How does a binder grip a surface that is both greasy and charged? The site on this target, a bacterial TIR domain-containing protein, sets helix-borne tryptophans among acidic side chains, beside a polar loop carrying an arginine. A nanobody has to cover the rings while compensating the polar groups it strips of water.

Target sequence: MVSDMGIFVSYTTRDHYIDRKLLESVSEVLSEYGSYYIDLLHNDSIDKQRHVEQMLSQAQLLLLMSSNSINESEWVQWELREAKRNCIPIIAVQASFDREETVSNLKFKLASKFKKPIRTKAEMR

Starting nanobody: QLQLVESGGGLVQAGGSMRLSCAASRNIYRDEMGWHRQAPGKQRELVAKIFVRSTKYADSVKGRFTISRDNTKNTVYLQMNSLKVEDTAVYYCAAYSEADERYYWGQGTQVTVSS

Modelled complex:
């Protein structure tokens, strides 16, 4: 019954700007919306594939961090197909070398999706 | 940086069975893993590949060979049944790394099928 907004984050590290530092910034933003899963940060399981499958199957939303190589990653394509199979909605946010812009894009997308008032980076300056 | 080490090859009678193993030096759960083979005087050819739970096989081995993996052991297997003399080759484990966008290869293990 819990209205937990379980967010599964999909990304590829083939683009070097999609790194741990960016994903930690994403994590900070997502902590305001509920539970979330970022495989690079959170997968300590012995059977990592099974763990990803479980986390994805339980997700309420897939957040795609779209980058230059996103369509070339078979792993990401597999995650997207699994989300579709489990009827999990997908939202996408463009990512680039500009981390501040990427985080801003994420904040705007999430605020729009969840109707959360006034938590954008621009409004908090 | 991925190292692959094959084992399990050897001599087997036609009609027999053999299981190859490929141990990886790190987690391979995001990678496409496969077995290739090269017979004397021939080009290396794909035998089987596995990605997550999806598998593909060369037509010449369908129904006889099964690729599988155990991610808890970072190991990929090739179960070979109903072996034929034409299956004689050096068998190589291969990984296409999701992160590195390149292939990694093992040293190969010889499989010899005698009539």
């Amino acid at each position: 019954m819990v209205s937990d907004m379980g967010i599964f984050v999909s990304y590829t590290t083939r683009d070097h700007y999609i790194d741990r530092k960016l994903l930690e910034s994403v994590s900070e933003v997502l902590s305001e919306y509920g539970s979330y899963y970022i495989d690079l940060l959170h997968n300590d399981s012995i059977d990592k594939q099974r763990h990803v499958e479980q986390m994805l199957s339980q997700a309420q939303l897939l957040l795609l961090m779209s980058s230059n190589s996103i369509n070339e990653s078979e792993w990401v394509q597999w995650e997207l197909r699994e989300a579709k199979r489990n009827c999990i909605p997908i939202i996408a946010v463009q990512a680039s070398f500009d981390r501040e812009e990427t985080v801003s894009n994420l904040k705007f997308k999430l605020a729009s999706k969840f109707k959360k008032p006034i938590r954008t980076k621009a409004e908090m300056r | 940086q991925l190292q692959l080490v094959e084992s399990g090859g050897g001599l087997v009678q036609a009609g027999g069975s053999m299981r190859l193993s490929c141990a990886a030096s790190r987690n391979i759960y995001r990678d496409e893993m496969g077995w290739h083979r090269q017979a004397p005087g021939k080009q290396r050819e794909l035998v089987a590949k596995i990605f997550v739970r999806s598998t593909k096989y060369a037509d010449s081995v369908k129904g006889r060979f099964t690729i599988s993996r155990d991610n808890t052991k970072n190991t990929v297997y090739l179960q070979m049944n109903s072996l034929k003399v034409e299956d004689t080759a050096v068998y190589y484990c291969a990984a296409y790394s999701e992160a590195d966008e390149r292939y990694y290869w093992g040293q190969g293990t010889q499989v010899t099928v005698s009539s």

All structures and outcomes here are computed predictions, not measurements, and real binding may differ. Numbering runs sequentially along each chain, not by an antibody scheme. Each trial makes a swap in the best design so far, called the reference, and is judged against it.

We begin with Glu101Gly in the binder's CDR3. The glutamate forms a salt bridge with target Arg14 but also lies near the like charge of target Glu72. If tested, this swap should come out ahead of the starting design. Glycine only grazes Arg14, so relief from repulsion or added backbone freedom may outweigh the lost bridge. Gly101 is carried forward.

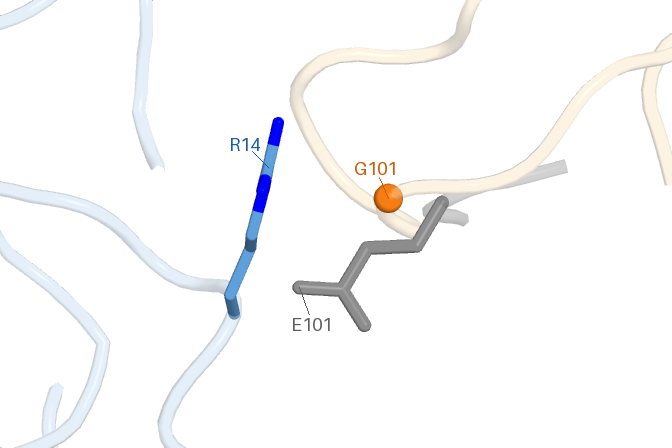
Glu101Gly beside target Arg14, with the old side chain gray, the new one orange and target residues blue. In every panel, a dashed line is a polar contact in that particular model; only those that persist from model to model count as bonds in the text.

Tyr96Lys changes a CDR3 residue that just brushes target Arg14. As far as predicted binding goes, the swap is beneficial. Lysine makes equally little contact, so the contacts do not explain the gain. The reference now carries Tyr96Lys+Glu101Gly.

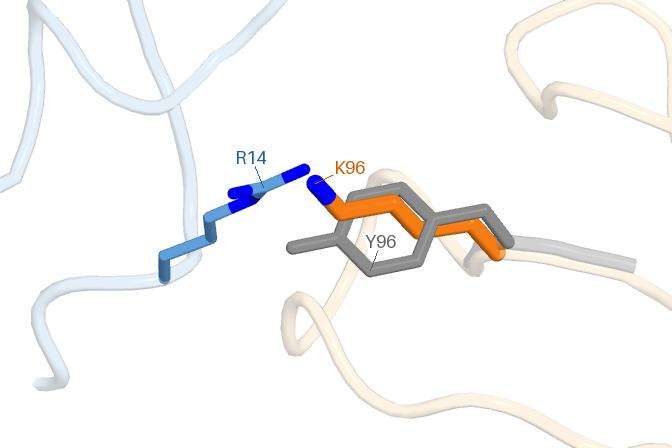
Tyr96Lys with target Arg14.

In CDR1, Tyr29Leu replaces a tyrosine that hydrogen-bonds to target Asp39 and rests against it, Lys48, Gln49 and Trp75. The swap is predicted to destabilize the complex greatly. Leucine keeps most of the packing but loses Asp39, which pairs with binder Arg30 instead. That salt bridge apparently cannot stand in for the tyrosine.

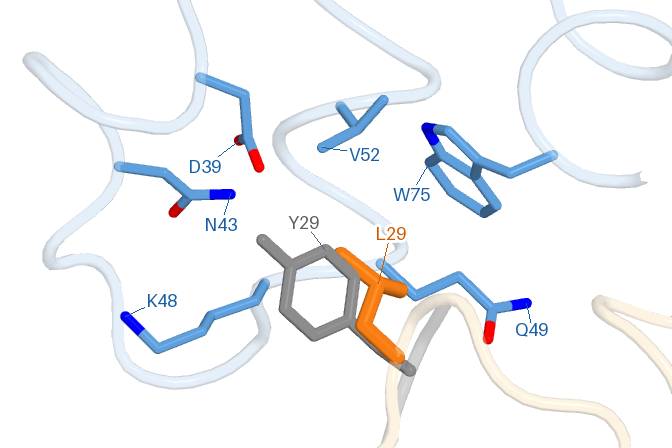
Tyr29Leu among target Asp39, Lys48, Gln49 and Trp75.

Gly101Leu puts a side chain where the binder's glycine hardly reaches target Arg14. Set against the reference, its modelled binding is inferior. Leucine leans on Arg14, while binder Glu98 loses its hydrogen bond to target Thr12. Since glycine beats both glutamate and leucine, bulk here may hinder the seating of CDR3.

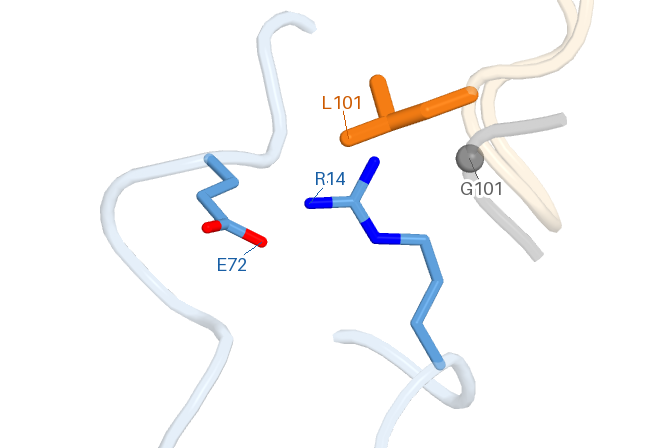
Gly101Leu with target Arg14 and Glu72.

Arg30Leu alters the CDR1 arginine, which in the reference lies against target Trp75. If tested, it should fall behind the reference. Leucine still meets Trp75, and binder Tyr29 gains a backbone hydrogen bond to target Gln49. A shorter, branched chain may nevertheless fit the indole less well.

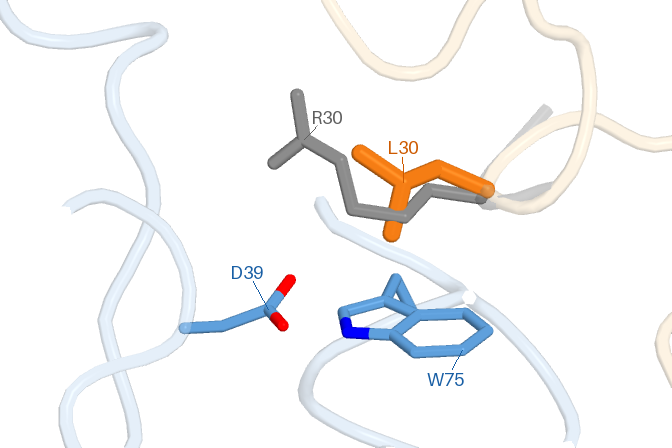
Arg30Leu with target Asp39 and Trp75.

Arg30Met offers methionine for the same contact with target Trp75. For binding, the swap is expected to be neutral, and the reference keeps arginine. Methionine also lies on the ring, suggesting that a long, flexible chain matters more here than positive charge.

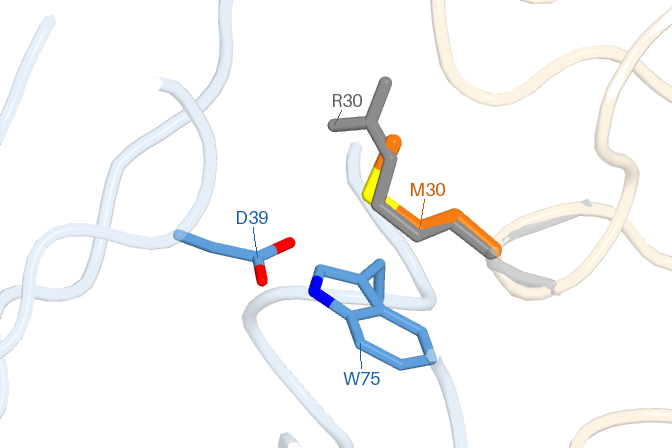
Arg30Met with target Asp39 and Trp75.

Arg30Trp trades the arginine on target Trp75 for a broad, rigid ring system. The computed outcome is a strongly destabilized complex. No reliable binding arrangement emerges, so there are no new contacts to interpret, and crowding is only a guess.

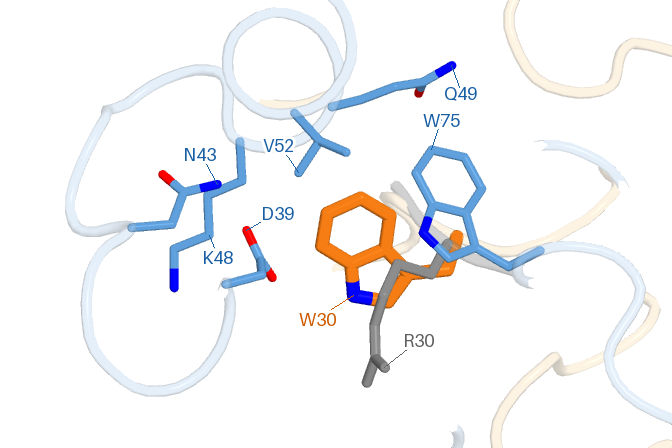
Arg30Trp with target residues including Asp39, Gln49 and Trp75.

Back in CDR3, Glu98Met replaces a glutamate that hydrogen-bonds to target Thr12 and Ser73, holds Arg14 by a salt bridge and a backbone hydrogen bond, and touches Trp75. Compared with the reference, predicted binding is far inferior. Methionine keeps the backbone bond and lies against target Glu74 and Trp75, but the polar side-chain links vanish. Nonpolar contact seems a poor substitute for the carboxylate.

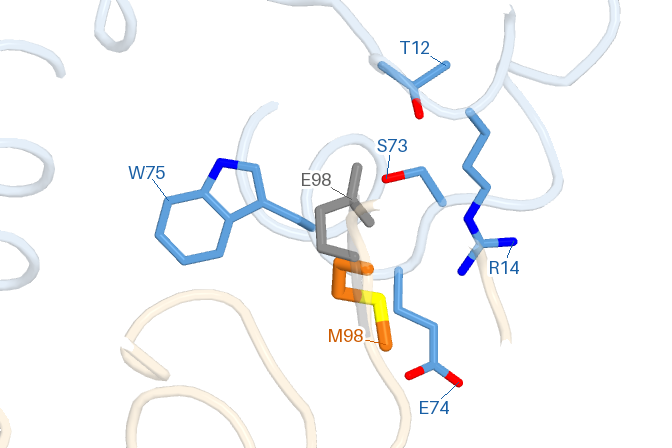
Glu98Met among target Thr12, Arg14, Ser73, Glu74 and Trp75.

Arg30Tyr places a phenol where the binder's arginine meets target Trp75. In a test, it should finish far behind the reference. Tyr30 touches Trp75 and hydrogen-bonds to target Asp39, but binder Tyr29 loses its own bond to Asp39 and its packing against Gln49 and Trp75. The new ring probably displaces its neighbor, a cost that contacts gained elsewhere do not repay.

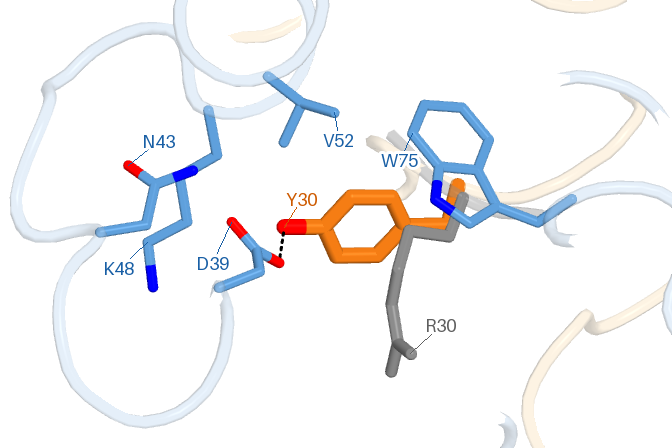
Arg30Tyr near target Asp39, Lys48 and Trp75.

In CDR2, Phe51Asn removes a ring nestled against target Glu74, Trp75 and Trp78. The predicted effect on binding is detrimental. Asparagine hydrogen-bonds to Glu74 but gives up the packing, and binder Glu98 loses its backbone bond to target Arg14. A small polar group likely covers this patch poorly.

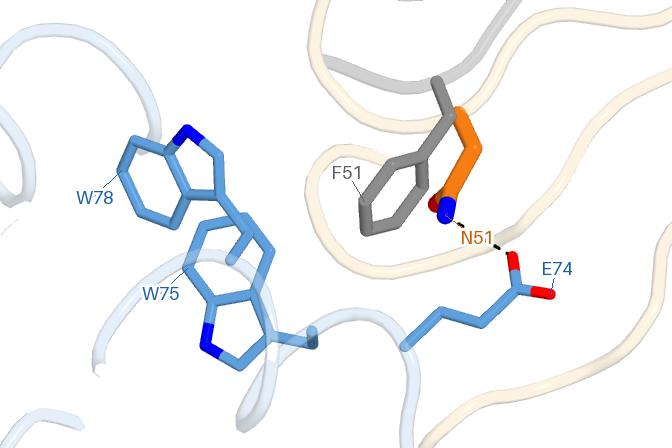
Phe51Asn with target Glu74, Trp75 and Trp78.

Phe51Leu presents an aliphatic chain where that ring contacts target Glu74 and the tryptophans. The complex is expected to be about as stable as before, and Phe51 stays. Leucine retains only the packing against Glu74, and binder Glu98 again loses its backbone bond. Asparagine's penalty may therefore stem from its polarity more than from the losses these variants share.

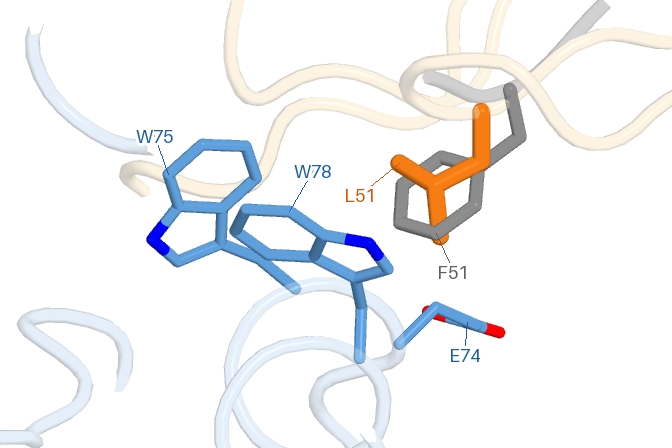
Phe51Leu with target Glu74, Trp75 and Trp78.

Arg30Asn shortens the binder side chain lying on target Trp75 to a small amide. Next to the reference, its computed binding is weaker. Asparagine still reaches Trp75, as leucine and methionine do, so the difference plausibly lies in how well a longer chain follows the ring.

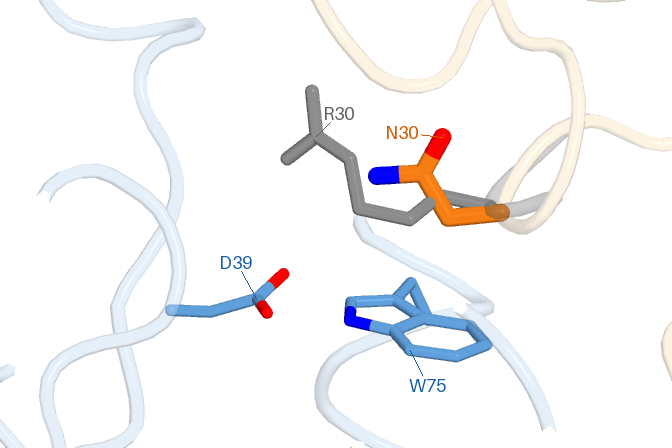
Arg30Asn with target Asp39 and Trp75.

Glu32Tyr changes a CDR1 residue with no lasting contact to the target. If tested, it should come out level with the reference. Tyrosine reaches target Glu74, but this extra contact seems to add little, and the swap is not kept.

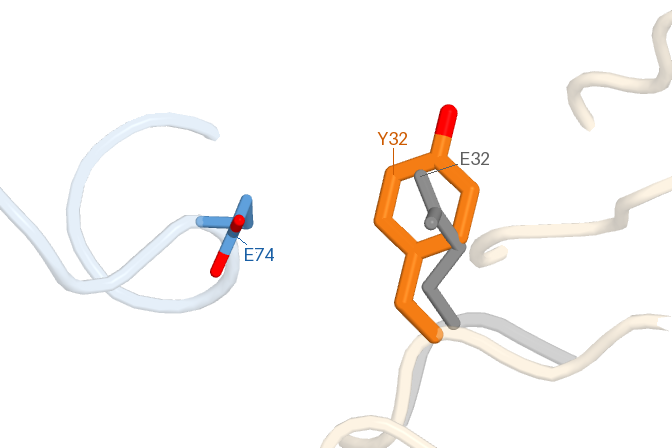
Glu32Tyr beside target Glu74.

Tyr29Glu puts an acid in place of the binder ring that bonds to target Asp39 and contacts Lys48, Gln49 and Trp75. For predicted binding, this is severely detrimental. Glutamate makes backbone-mediated hydrogen bonds with Lys48 and Gln49 but sits near the negative charge of target Asp47. Although binder Arg30 gains a bridge to Asp39, framework Asn71 and Thr72 lose hold of target Gln49 and Asp47, respectively. Repulsion probably compounds the loss of the ring.

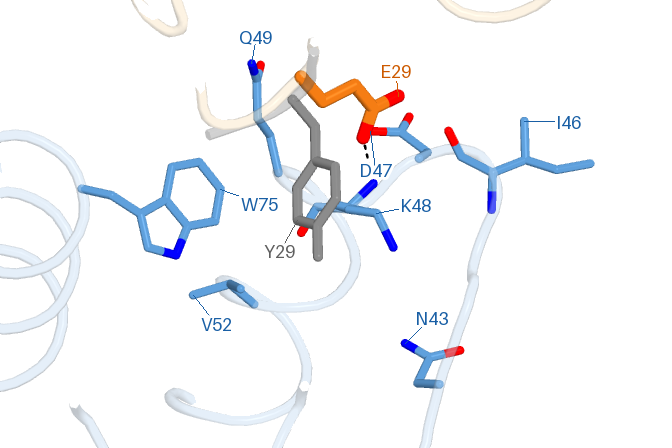
Tyr29Glu among target Asp47, Lys48, Gln49 and Trp75.

Ala99Ser adds a hydroxyl to a CDR3 residue that skims target Thr13 and Arg14. The modelled stability of the complex is essentially unchanged, so Ala99 remains. Serine gains a backbone hydrogen bond to Thr13, which may merely replace one to water.

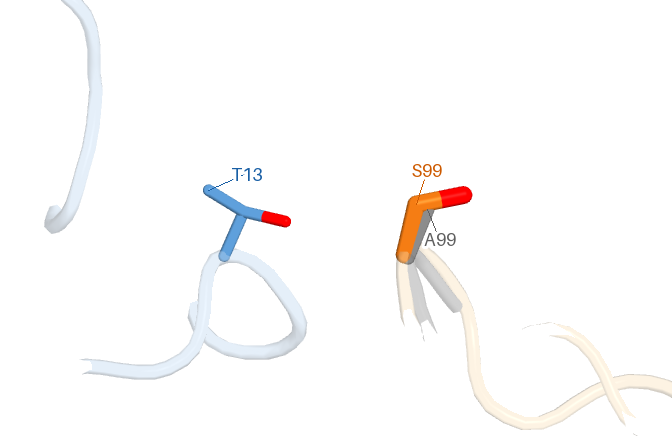
Ala99Ser beside target Thr13.

Val52Ala trims the binder's CDR2 valine, which fits against target Gln49, Trp75 and Trp78. Set against the reference, the variant is predicted to bind less well. Alanine reaches only Trp78 and presumably leaves the space underfilled.

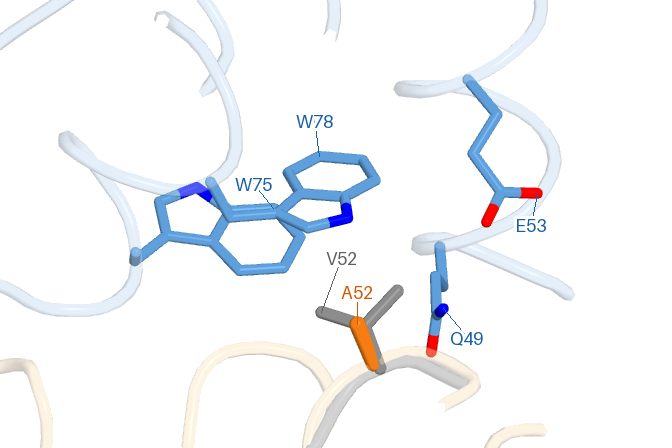
Val52Ala with target Gln49, Glu53, Trp75 and Trp78.

Glu98Asp shortens the binder acid that engages target Thr12, Arg14, Ser73 and Trp75. In a test, it should roughly match the reference, which keeps Glu98. Aspartate loses the Thr12 bond and the Arg14 salt bridge but retains the other contacts and adds a bond to the Trp75 backbone. Binder Arg30 also pairs with target Asp39. A carboxylate near Ser73 thus appears to matter more than the bridge to Arg14.

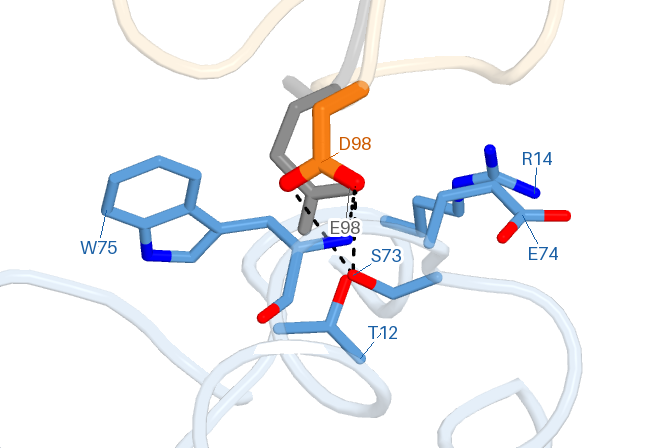
Glu98Asp among target Thr12, Arg14, Ser73 and Trp75.

Val52Tyr enlarges the binder residue touching target Gln49, Trp75 and Trp78. As far as modelled binding goes, the swap is neutral, and valine stays. Tyrosine exchanges Trp75 for packing and a hydrogen bond with target Glu53, while binder Glu98 loses its backbone bond to target Arg14. Gains and losses seem to cancel.

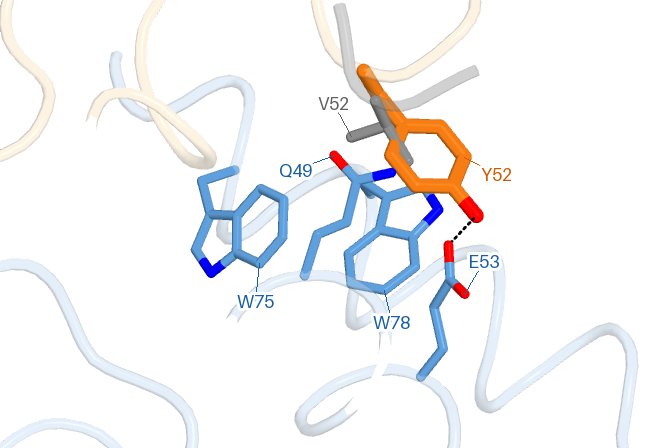
Val52Tyr with target Gln49, Glu53, Trp75 and Trp78.

Tyr29Gly deletes the binder side chain spanning target Asp39, Lys48, Gln49 and Trp75. The expected outcome is a less stable complex. Glycine makes only faint contact with Gln49 and Trp75, again pointing to the value of the phenol. The contacts do not explain why it costs less than leucine.

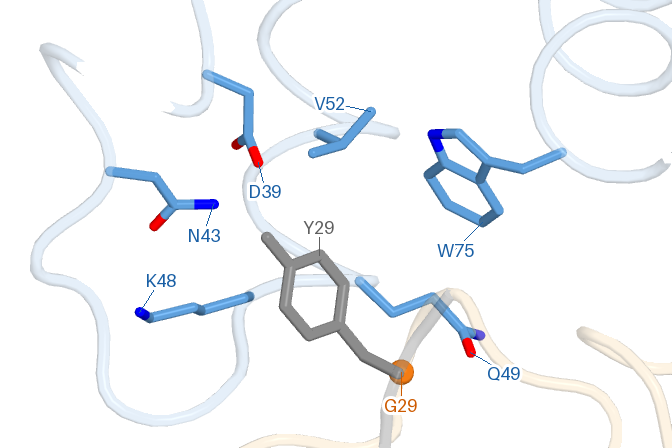
Tyr29Gly among target Asp39, Lys48, Gln49 and Trp75.

The best design in the series is Tyr96Lys+Glu101Gly. Its predicted binding ranks far above that of the start, and its interface is modelled with confidence.

Final nanobody: QLQLVESGGGLVQAGGSMRLSCAASRNIYRDEMGWHRQAPGKQRELVAKIFVRSTKYADSVKGRFTISRDNTKNTVYLQMNSLKVEDTAVYYCAAKSEADGRYYWGQGTQVTVSS

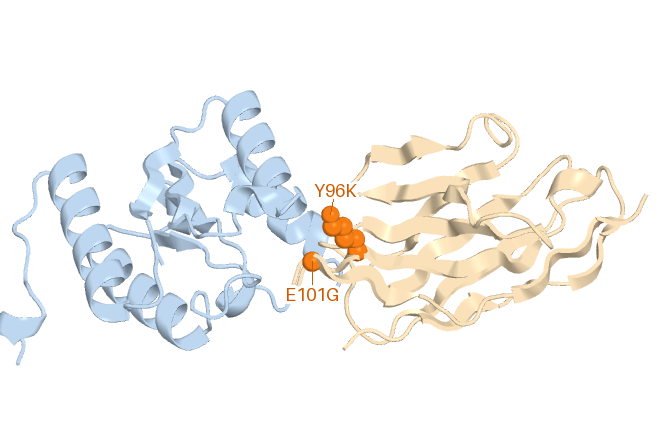
The whole final complex, with the target pale blue, the binder pale orange and the Tyr96Lys+Glu101Gly positions as orange spheres.

The predictions favor a binder anchored by Tyr29, which joins packing to a hydrogen bond with target Asp39, and by glutamate or aspartate at 98, facing target Arg14 and Ser73. Around the target's tryptophans, they favor a long, flexible arginine or methionine at binder position 30, a hydrophobic phenylalanine or leucine at 51, and something larger than alanine at 52. In CDR3 they prefer glycine at 101 and, for unclear reasons, lysine over tyrosine at 96. Binder Asn27, Arg53, Arg69, Asn71 and Thr72 complete the modelled interface, though no trial varies them.

The predictions argue most strongly against leucine or an acid at binder position 29, aromatic rings at 30 and loss of the carboxylate at 98. They also disfavor glycine at 29, shorter chains at 30, a small polar residue at 51 and bulk at 101. On this surface, a new contact is unlikely to pay if it unsettles an anchor.